Editing a nanobody against a Bradyrhizobium response regulator

The target is a response regulator transcription factor from an unclassified Bradyrhizobium, possibly just one domain of the protein. The binding site spans parts of two helices, the end of a strand and nearby loops.

Target sequence: MQACDHIIIVDDDPSILKAVARLLRREGYKPVPFSSVTAFKANAELERAACVILDINLQDGSGIELRQYLNASRADVPVIFITGNEEPAVRQAALNAGCVALVSKPFSASELLVPIKKAVGA

Starting nanobody: QVQLQESGGGLVQAGGSLRLSCTYSGQISRIFLMGWFRQAPGKERETVATILSESGVPQYADAVKGRFTISRDNAKDTVYLEMNSLKPEDTAVYYCASFSFGRRSKIEANWGQGTQVTVSS

Folding the sequences together gives this model.
């Protein structure tokens, strides 16, 4: 496989970005954080993405809509959604958009790492 | 706050058609998902169809695929549910709902009061 070695995370909470990036580096992954939909669309190297972690609730958009954006170019990329609150209809919309996992905040390291390892190992 | 008003329900014979409308107003710029839901007597409310606000991608419950169509008219701030080939098991109160981003990463759901659809055999 060509170097699909980035794990992208998109979340507008800087403490979440910092904590997840630290966790991923400790586990030997290459985290690429973005703080907004706009920054992700402008700068992401999607061809290098092994996995994309998307917060559903972003200040400048929806992670579910961003998954639809990915379908245009990298429909194959594994996606993990993270969310701080869930409505059943929103949960269903995320699942229908396509994801390896939907992870609730707050989450432990293993709650995020298990689906990441599954996504990257596949 | 989003205000929702459903209309278009009624009594129809099996095999017939109805079009439900839901007009929305208020703080609509933060809506990311809208949908139609239904509740039959003694049952839990279930999803019928949803539509993403930006992309317009719809999703449907298996029971209604191929028979129902959700659509949105942004010029009229209205979401529709076209229901064709209606069956008695489609009988329910139908609710429109919107889902918006709220404070502290919360998702805010707003619900209409519902409109009765009755399908006679």
């Amino acid at each position: 496989m060509q170097a699909c070695d980035h794990i992208i995370i998109v979340d507008d909470d800087p403490s979440i970005l910092k904590a997840v990036a630290r966790l991923l580096r400790r586990e030997g992954y290459k985290p690429v954080p973005f703080s907004s939909v706009t920054a992700f669309k402008a700068n992401a190297e999607l061809e290098r993405a092994a996995c994309v972690i998307l917060d559903i609730n972003l200040q400048d958009g929806s992670g579910i809509e961003l998954r639809q954006y990915l379908n245009a170019s990298r429909a194959d990329v594994p996606v993990i959604f993270i969310t701080g609150n869930e409505e059943p209809a929103v949960r269903q919309a995320a699942l229908n958009a396509g994801c390896v996992a939907l992870v609730s905040k707050p989450f432990s390291a293993s709650e995020l790492l298990v689906p990441i390892k599954k996504a990257v190992g596949a | 706050q989003v205000q929702l008003q459903e209309s278009g329900g009624g009594l129809v014979q099996a095999g017939g058609s109805l079009r439900l409308s839901c007009t929305y107003s208020g703080q609509i710029s933060r809506i990311f998902l809208m949908g139609w839901f239904r509740q039959a007597p003694g049952k839990e409310r279930e999803t019928v169809a949803t539509i993403l606000s930006e992309s317009g991608v719809p999703q449907y419950a298996d029971a209604v695929k191929g028979r129902f169509t959700i659509s949105r008219d942004n010029a009229k701030d209205t979401v529709y549910l076209e229901m064709n080939s209606l069956k008695p098991e489609d009988t329910a109160v139908y609710y429109c709902a919107s889902f918006s981003f709220g404070r502290r990463s919360k998702i805010e759901a707003n619900w209409g009061q519902g409109t009765q659809v009755t399908v006679s055999s």

Residues are numbered sequentially along each chain, without an antibody numbering scheme. Edited residues always belong to the binder, and the residues they contact belong to the target. All structures and binding changes here are computed, and none comes from an experiment. Each variant is compared with the parent sequence, the best design up to that point.

Problem. In CDR1, F32 packs against target S62 and V90, while L52 in CDR2 rests on I64, E65 and Q68. What does F32R/L52E do?

Solution. The pair is predicted to be very harmful, leaving no reliable binding arrangement. Charges probably suit these partly nonpolar surfaces poorly, and E52 could repel target E65, though neither edit is isolated.

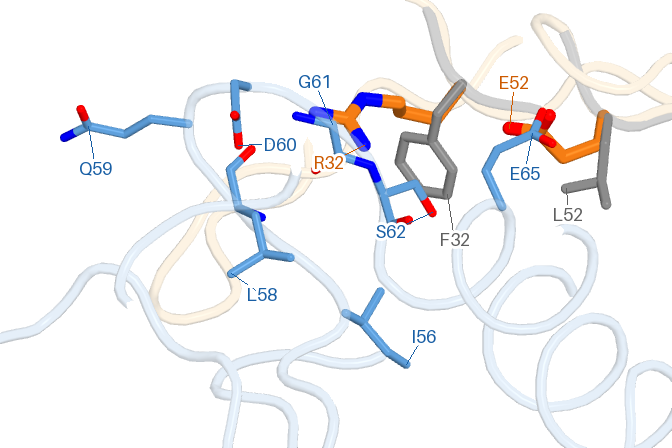
F32R/L52E laid onto the parent's pose near target S62 and E65, with old side chains gray, new ones orange and target residues blue. Only one of the repeated predictions is pictured each time, with dashes for its possible hydrogen bonds; the discussion ignores those that don't recur across predictions.

Problem. L33 contacts target V90 and A93, binder Q59 lies against N96, and G102 grazes N57. How does L33I/Q59E/G102S fare?

Solution. This variant is predicted to be harmful. I33 keeps V90 but loses A93, E59 adds a hydrogen bond to N96, and S102 has no lasting contact. Poorer packing at 33 or lost glycine flexibility may outweigh the new bond.

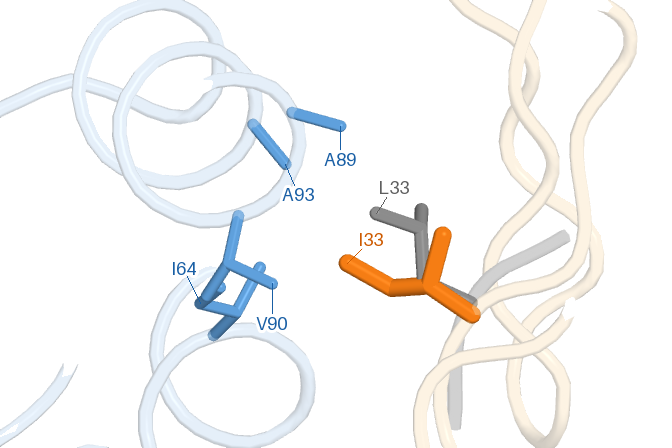
L33I beside target V90 and A93.

Problem. E54 forms a salt bridge with target K41 and a backbone hydrogen bond to E65, whose negative charge lies near its own. A109 only brushes E87. What follows from E54L/A109R?

Solution. The combination is predicted to be helpful and becomes the parent sequence. L54 gives up the salt bridge but keeps its backbone bond and packing with E65, while R109 forms a salt bridge with E87. Binder G102 gains a backbone bond to N57, and F101 shifts toward D60. Relieved repulsion and the new charge pair may both contribute.

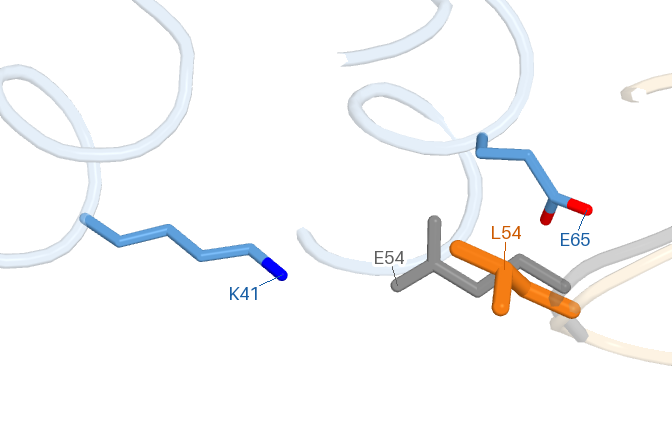
E54L with target K41 and E65.

Problem. F32 sits on target S62 and V90, F99 on E87, A89 and V90, and F101 on target Q59, D60 and G61. What about F32N/F99T/F101H?

Solution. These edits are predicted to be severely harmful, and the model cannot place the binder with confidence. Replacing the phenylalanines with smaller, more polar residues probably removes too much packing, but the blame cannot be divided.

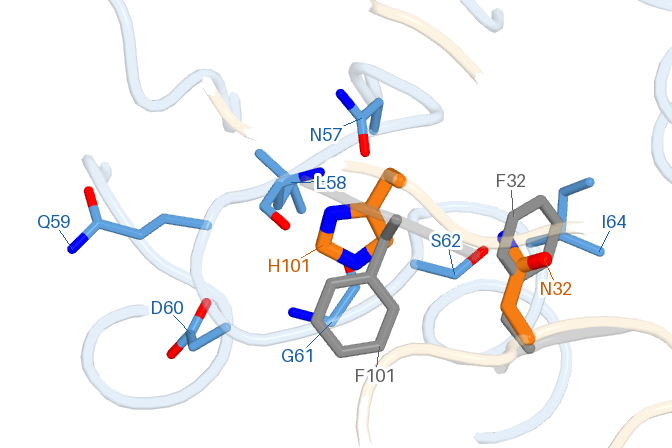
F101H and F32N overlaid on the parent's pose, near target residues including D60, G61 and S62.

Problem. R109 packs against target E87 and forms a salt bridge with it. How does R109S compare?

Solution. On its own, the edit is predicted to be harmful. Serine hardly reaches E87, and CDR3 rearranges, with binder S105 replacing G102 as a backbone partner of N57. The salt bridge seems to matter in this parent.

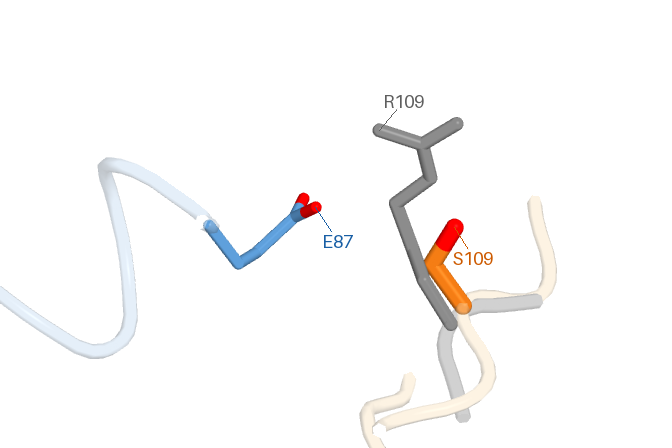
R109S next to target E87.

Problem. V57 in CDR2 packs on target Q68. What is the effect of V57I?

Solution. It is predicted to be harmful. I57 makes only glancing contact with Q68 and N96, suggesting that the longer side chain sits less snugly than valine.

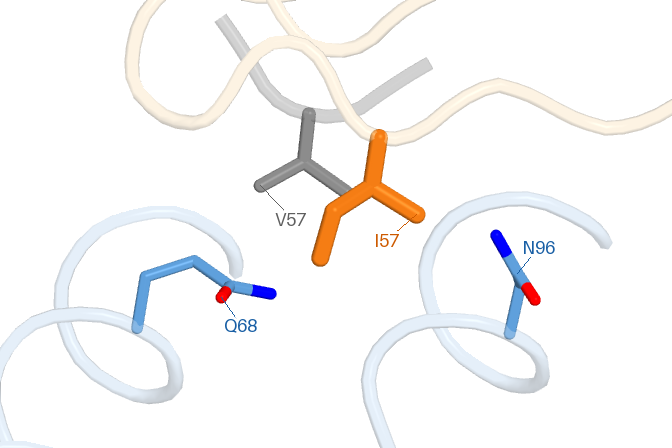
V57I with target Q68 and N96.

Problem. F32 touches target S62 and V90, L52 touches I64, E65 and Q68, and binder Q59 touches Q92 and N96. What happens with F32A/L52N/Q59N?

Solution. The set is predicted to be very harmful, and no convincing complex emerges. Every side chain becomes smaller or more polar, so lost packing is a plausible shared cause.

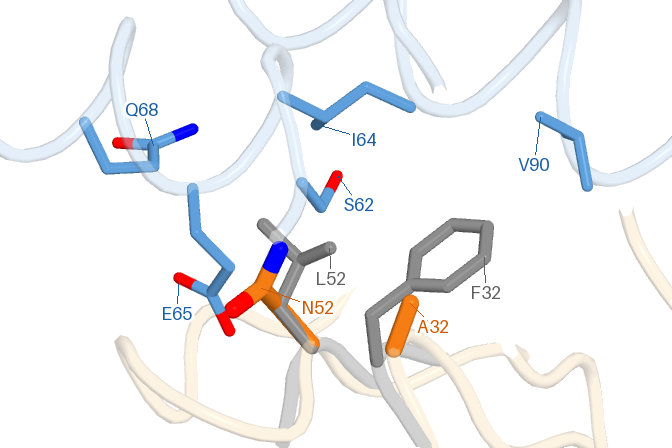
L52N and F32A superimposed on the parent's pose, with target S62, I64, E65, Q68 and V90.

Problem. The ring of F32 lies against target S62 and V90. How does F32Y, which adds a hydroxyl, perform?

Solution. Even alone, this edit is predicted to be strongly harmful, and the binder's placement becomes uncertain. The site may lack room for the hydroxyl, or a partner to make up for burying it.

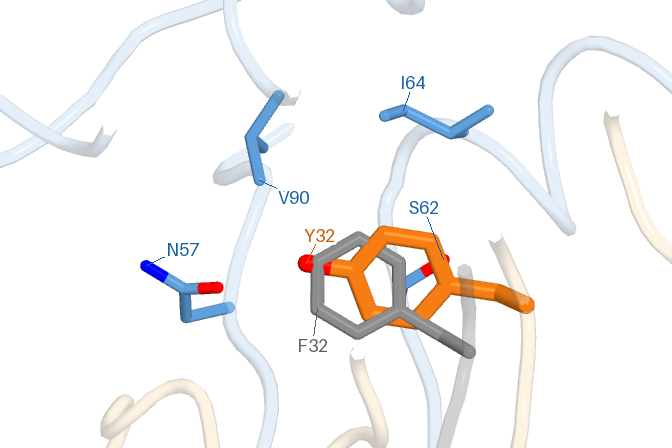
F32Y near target N57, S62, I64 and V90.

Problem. L52 packs on target I64, E65 and Q68. What does its isomer do in L52I?

Solution. The swap is predicted to be highly harmful, with no dependable pose. Size and hydrophobicity are conserved, so shape is the likely issue: isoleucine branches closer to the backbone.

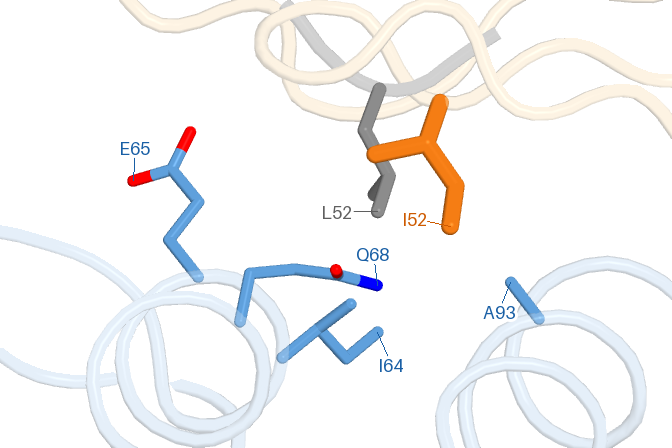
L52I near target I64, E65, Q68 and A93.

Problem. F101 in CDR3 lies along target Q59, D60 and G61. What comes of F101Y?

Solution. This edit is predicted to be harmless, with about the same result as the parent sequence, which stays. Y101 covers the same residues, although some contacts shift around target E65 and Q68. This loop surface is probably open enough for a hydroxyl.

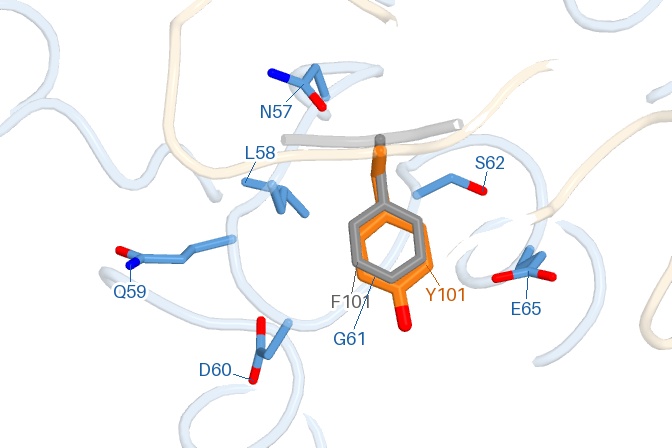
F101Y along the target loop from N57 to S62.

Problem. S55 hydrogen-bonds to target E65 through both backbone and side chain, and packs on Q68. P58 skims N96. How does S55D/P58W fare?

Solution. Together they are predicted to be very harmful, and no trustworthy pose remains. Aspartate would bring negative charge up to E65, while tryptophan could disturb the shape of CDR2. Either might be responsible.

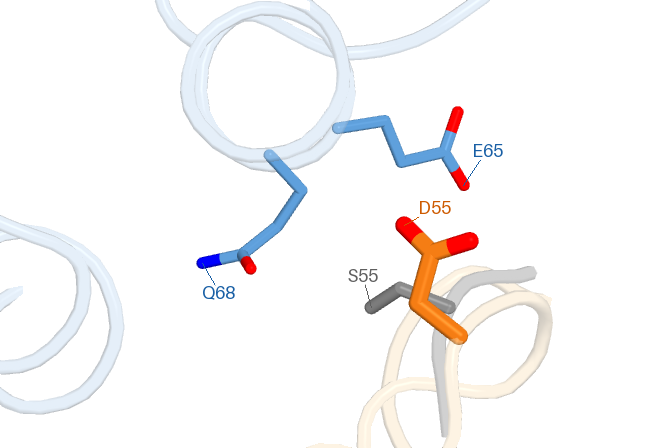
S55D beside target E65 and Q68.

Problem. S53 makes a backbone hydrogen bond to target E65, F101 rests on target Q59, D60 and G61, and R109 pairs with E87. What does S53A/F101T/R109S do?

Solution. This variant is predicted to be helpful, and all its edits pass into the new parent sequence. A53 keeps the backbone bond, T101 packs on N57 and S62, and S109 makes little contact with E87. R109S alone was unfavorable, so the gain probably comes from the other edits or from the combination.

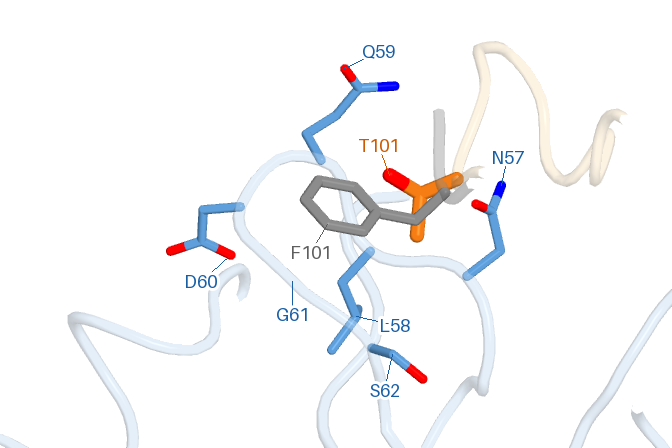
F101T by the target loop from N57 to S62.

Problem. A53 bonds to target E65 through its backbone, and binder S105 lightly touches N57 and K105. What about A53P/S105T?

Solution. The pair is predicted to be harmful. P53 loses its hold on E65, as do the backbones of binder L54 and S55. T105 only grazes N57 and G84, while binder R104 gains a backbone bond to N57. Proline has no backbone NH to donate, which probably disrupts the grip on E65.

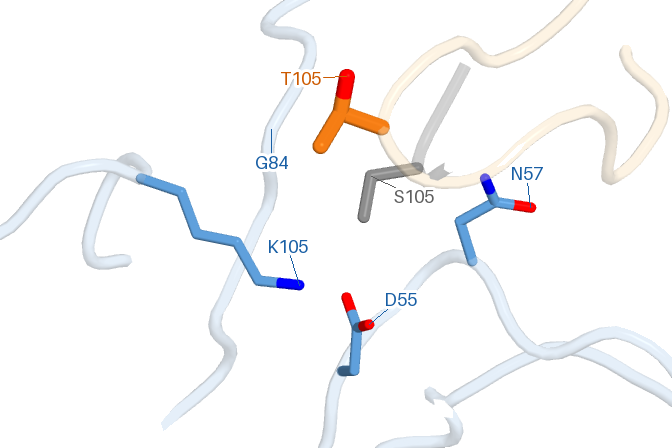
S105T near target D55, N57, G84 and K105.

Problem. R30 hydrogen-bonds to the backbone of target Q59, L33 packs on V90 and A93, and F99 on E87, A89 and V90. What follows from R30M/L33F/F99W?

Solution. These edits are predicted to be harmful. M30 loses the hydrogen bond, F33 trades V90 for A89, and W99 bonds to E87 while still covering A89 and V90. The lost bond or the larger rings against the helix could explain the decline.

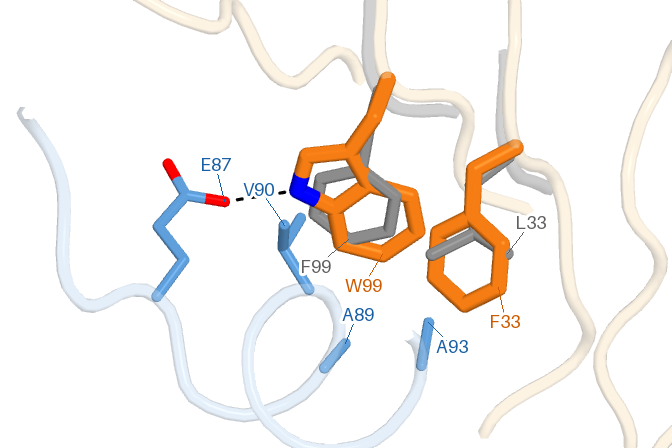
F99W and L33F with target E87, A89, V90 and A93.

Problem. A53 contacts target E65 through a backbone hydrogen bond. What is the effect of A53I?

Solution. The edit is predicted to be helpful and joins the parent sequence. I53 keeps the same bond and adds no target contact, so the contacts do not explain the gain. It might steady CDR2 from within the binder.

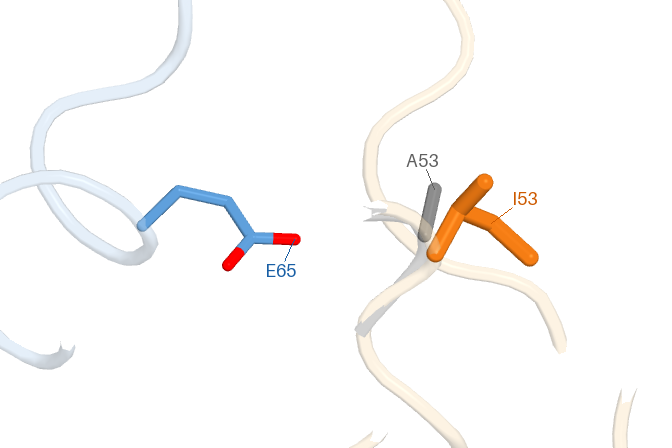
A53I beside target E65.

Problem. I28 has no consistent target contact, and R104 just brushes N57. How does I28T/R104G compare?

Solution. The variant is predicted to be harmless but no real improvement, so it is not kept. T28 stays clear of the target, and G104 makes a backbone hydrogen bond to N57. Neither original side chain appears to contribute much.

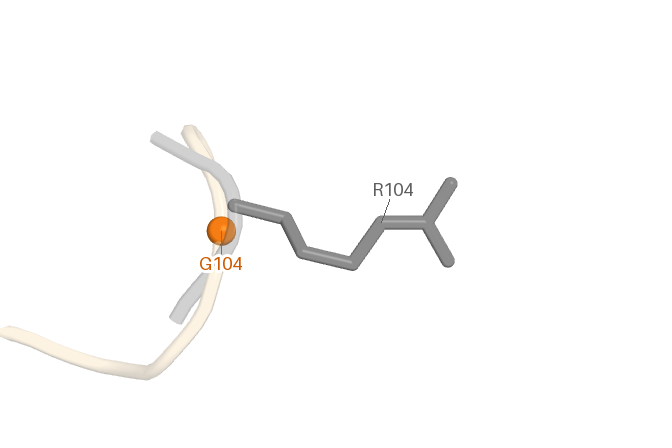
R104G, with no target residue near enough to draw.

Problem. F32 packs on target S62 and V90, S55 bonds to E65 and touches Q68, and T101 rests on N57 and S62. What happens with F32Y/S55P/T101Q?

Solution. The set is predicted to be severely harmful, leaving the binding geometry unresolved. F32Y was damaging alone in an earlier parent, and P55 lacks both of serine's hydrogen-bond donors. The role of Q101 is unclear.

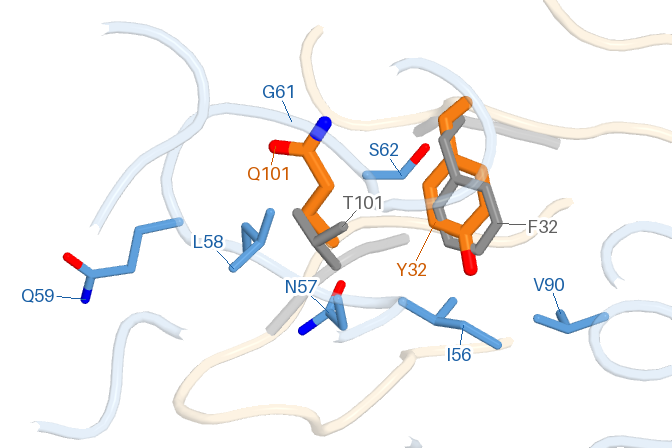
T101Q and F32Y near target N57, S62 and V90.

Problem. F32 contacts target S62 and V90, while S55 bonds to E65 and packs on Q68. What does F32Y/S55A do?

Solution. This pair is predicted to be very harmful. Y32 still packs on S62 and V90, and A55 keeps the backbone bond to E65 and the Q68 contact. The side-chain bond to E65 disappears, however, and binder V57 leaves Q68, while binder K106 gains a backbone bond to N57. The tyrosine hydroxyl and the missing serine hydroxyl may both be costly.

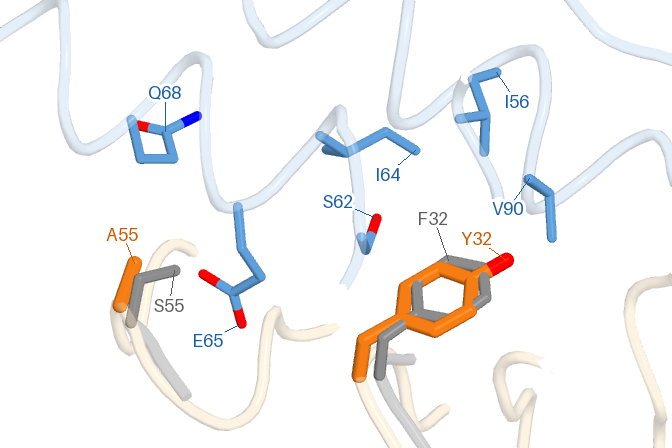
F32Y/S55A with target S62, I64, E65, Q68 and V90.

The best design overall carries S53I/E54L/F101T/A109S relative to the start. Its predicted binding is far better, and its interface is modelled with confidence.

Final sequence: QVQLQESGGGLVQAGGSLRLSCTYSGQISRIFLMGWFRQAPGKERETVATILILSGVPQYADAVKGRFTISRDNAKDTVYLEMNSLKPEDTAVYYCASFSTGRRSKIESNWGQGTQVTVSS

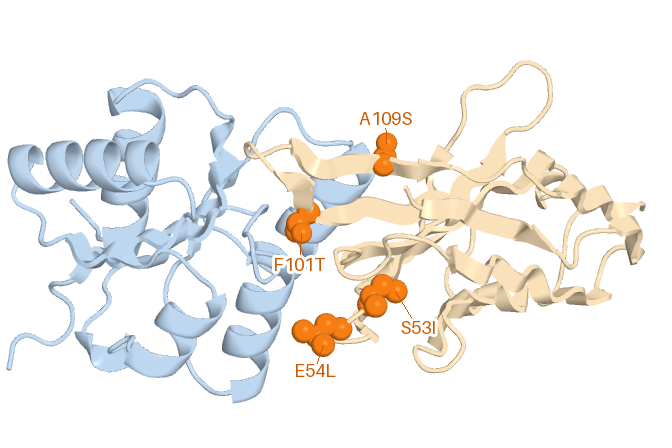
The final complex, with the target pale blue, the binder pale orange and side chains that differ from the start as orange spheres.

The predictions favor a closely fitted hydrophobic center. Binder F32 covers target S62 and V90, and L52 covers I64, E65 and Q68, with even tyrosine at 32 or isoleucine at 52 strongly disfavored. Valine suits 57 better than isoleucine. Binder L33, F37 and F99 cover the helix bearing A89, V90 and A93, although larger residues at 33 and 99 were tried only in combination.

Target E65 is best met by backbone hydrogen bonds from binder positions 53 to 55, together with the S55 hydroxyl. The favored design has hydrophobic residues at 53 and 54, and the results argue against proline or acidic side chains in this stretch.

CDR3 allows more choice. Position 101 accepts phenylalanine, tyrosine or, alongside other edits, threonine. Target E87 favors arginine at 109 in one background, but serine hydrogen-bonds to it in the final model. That model also has binder R30 bonding to the backbone of target Q59, G102 to N57 and S105 to K105. The predictions favor exploring these polar edges while preserving F32, L52 and the grip on E65.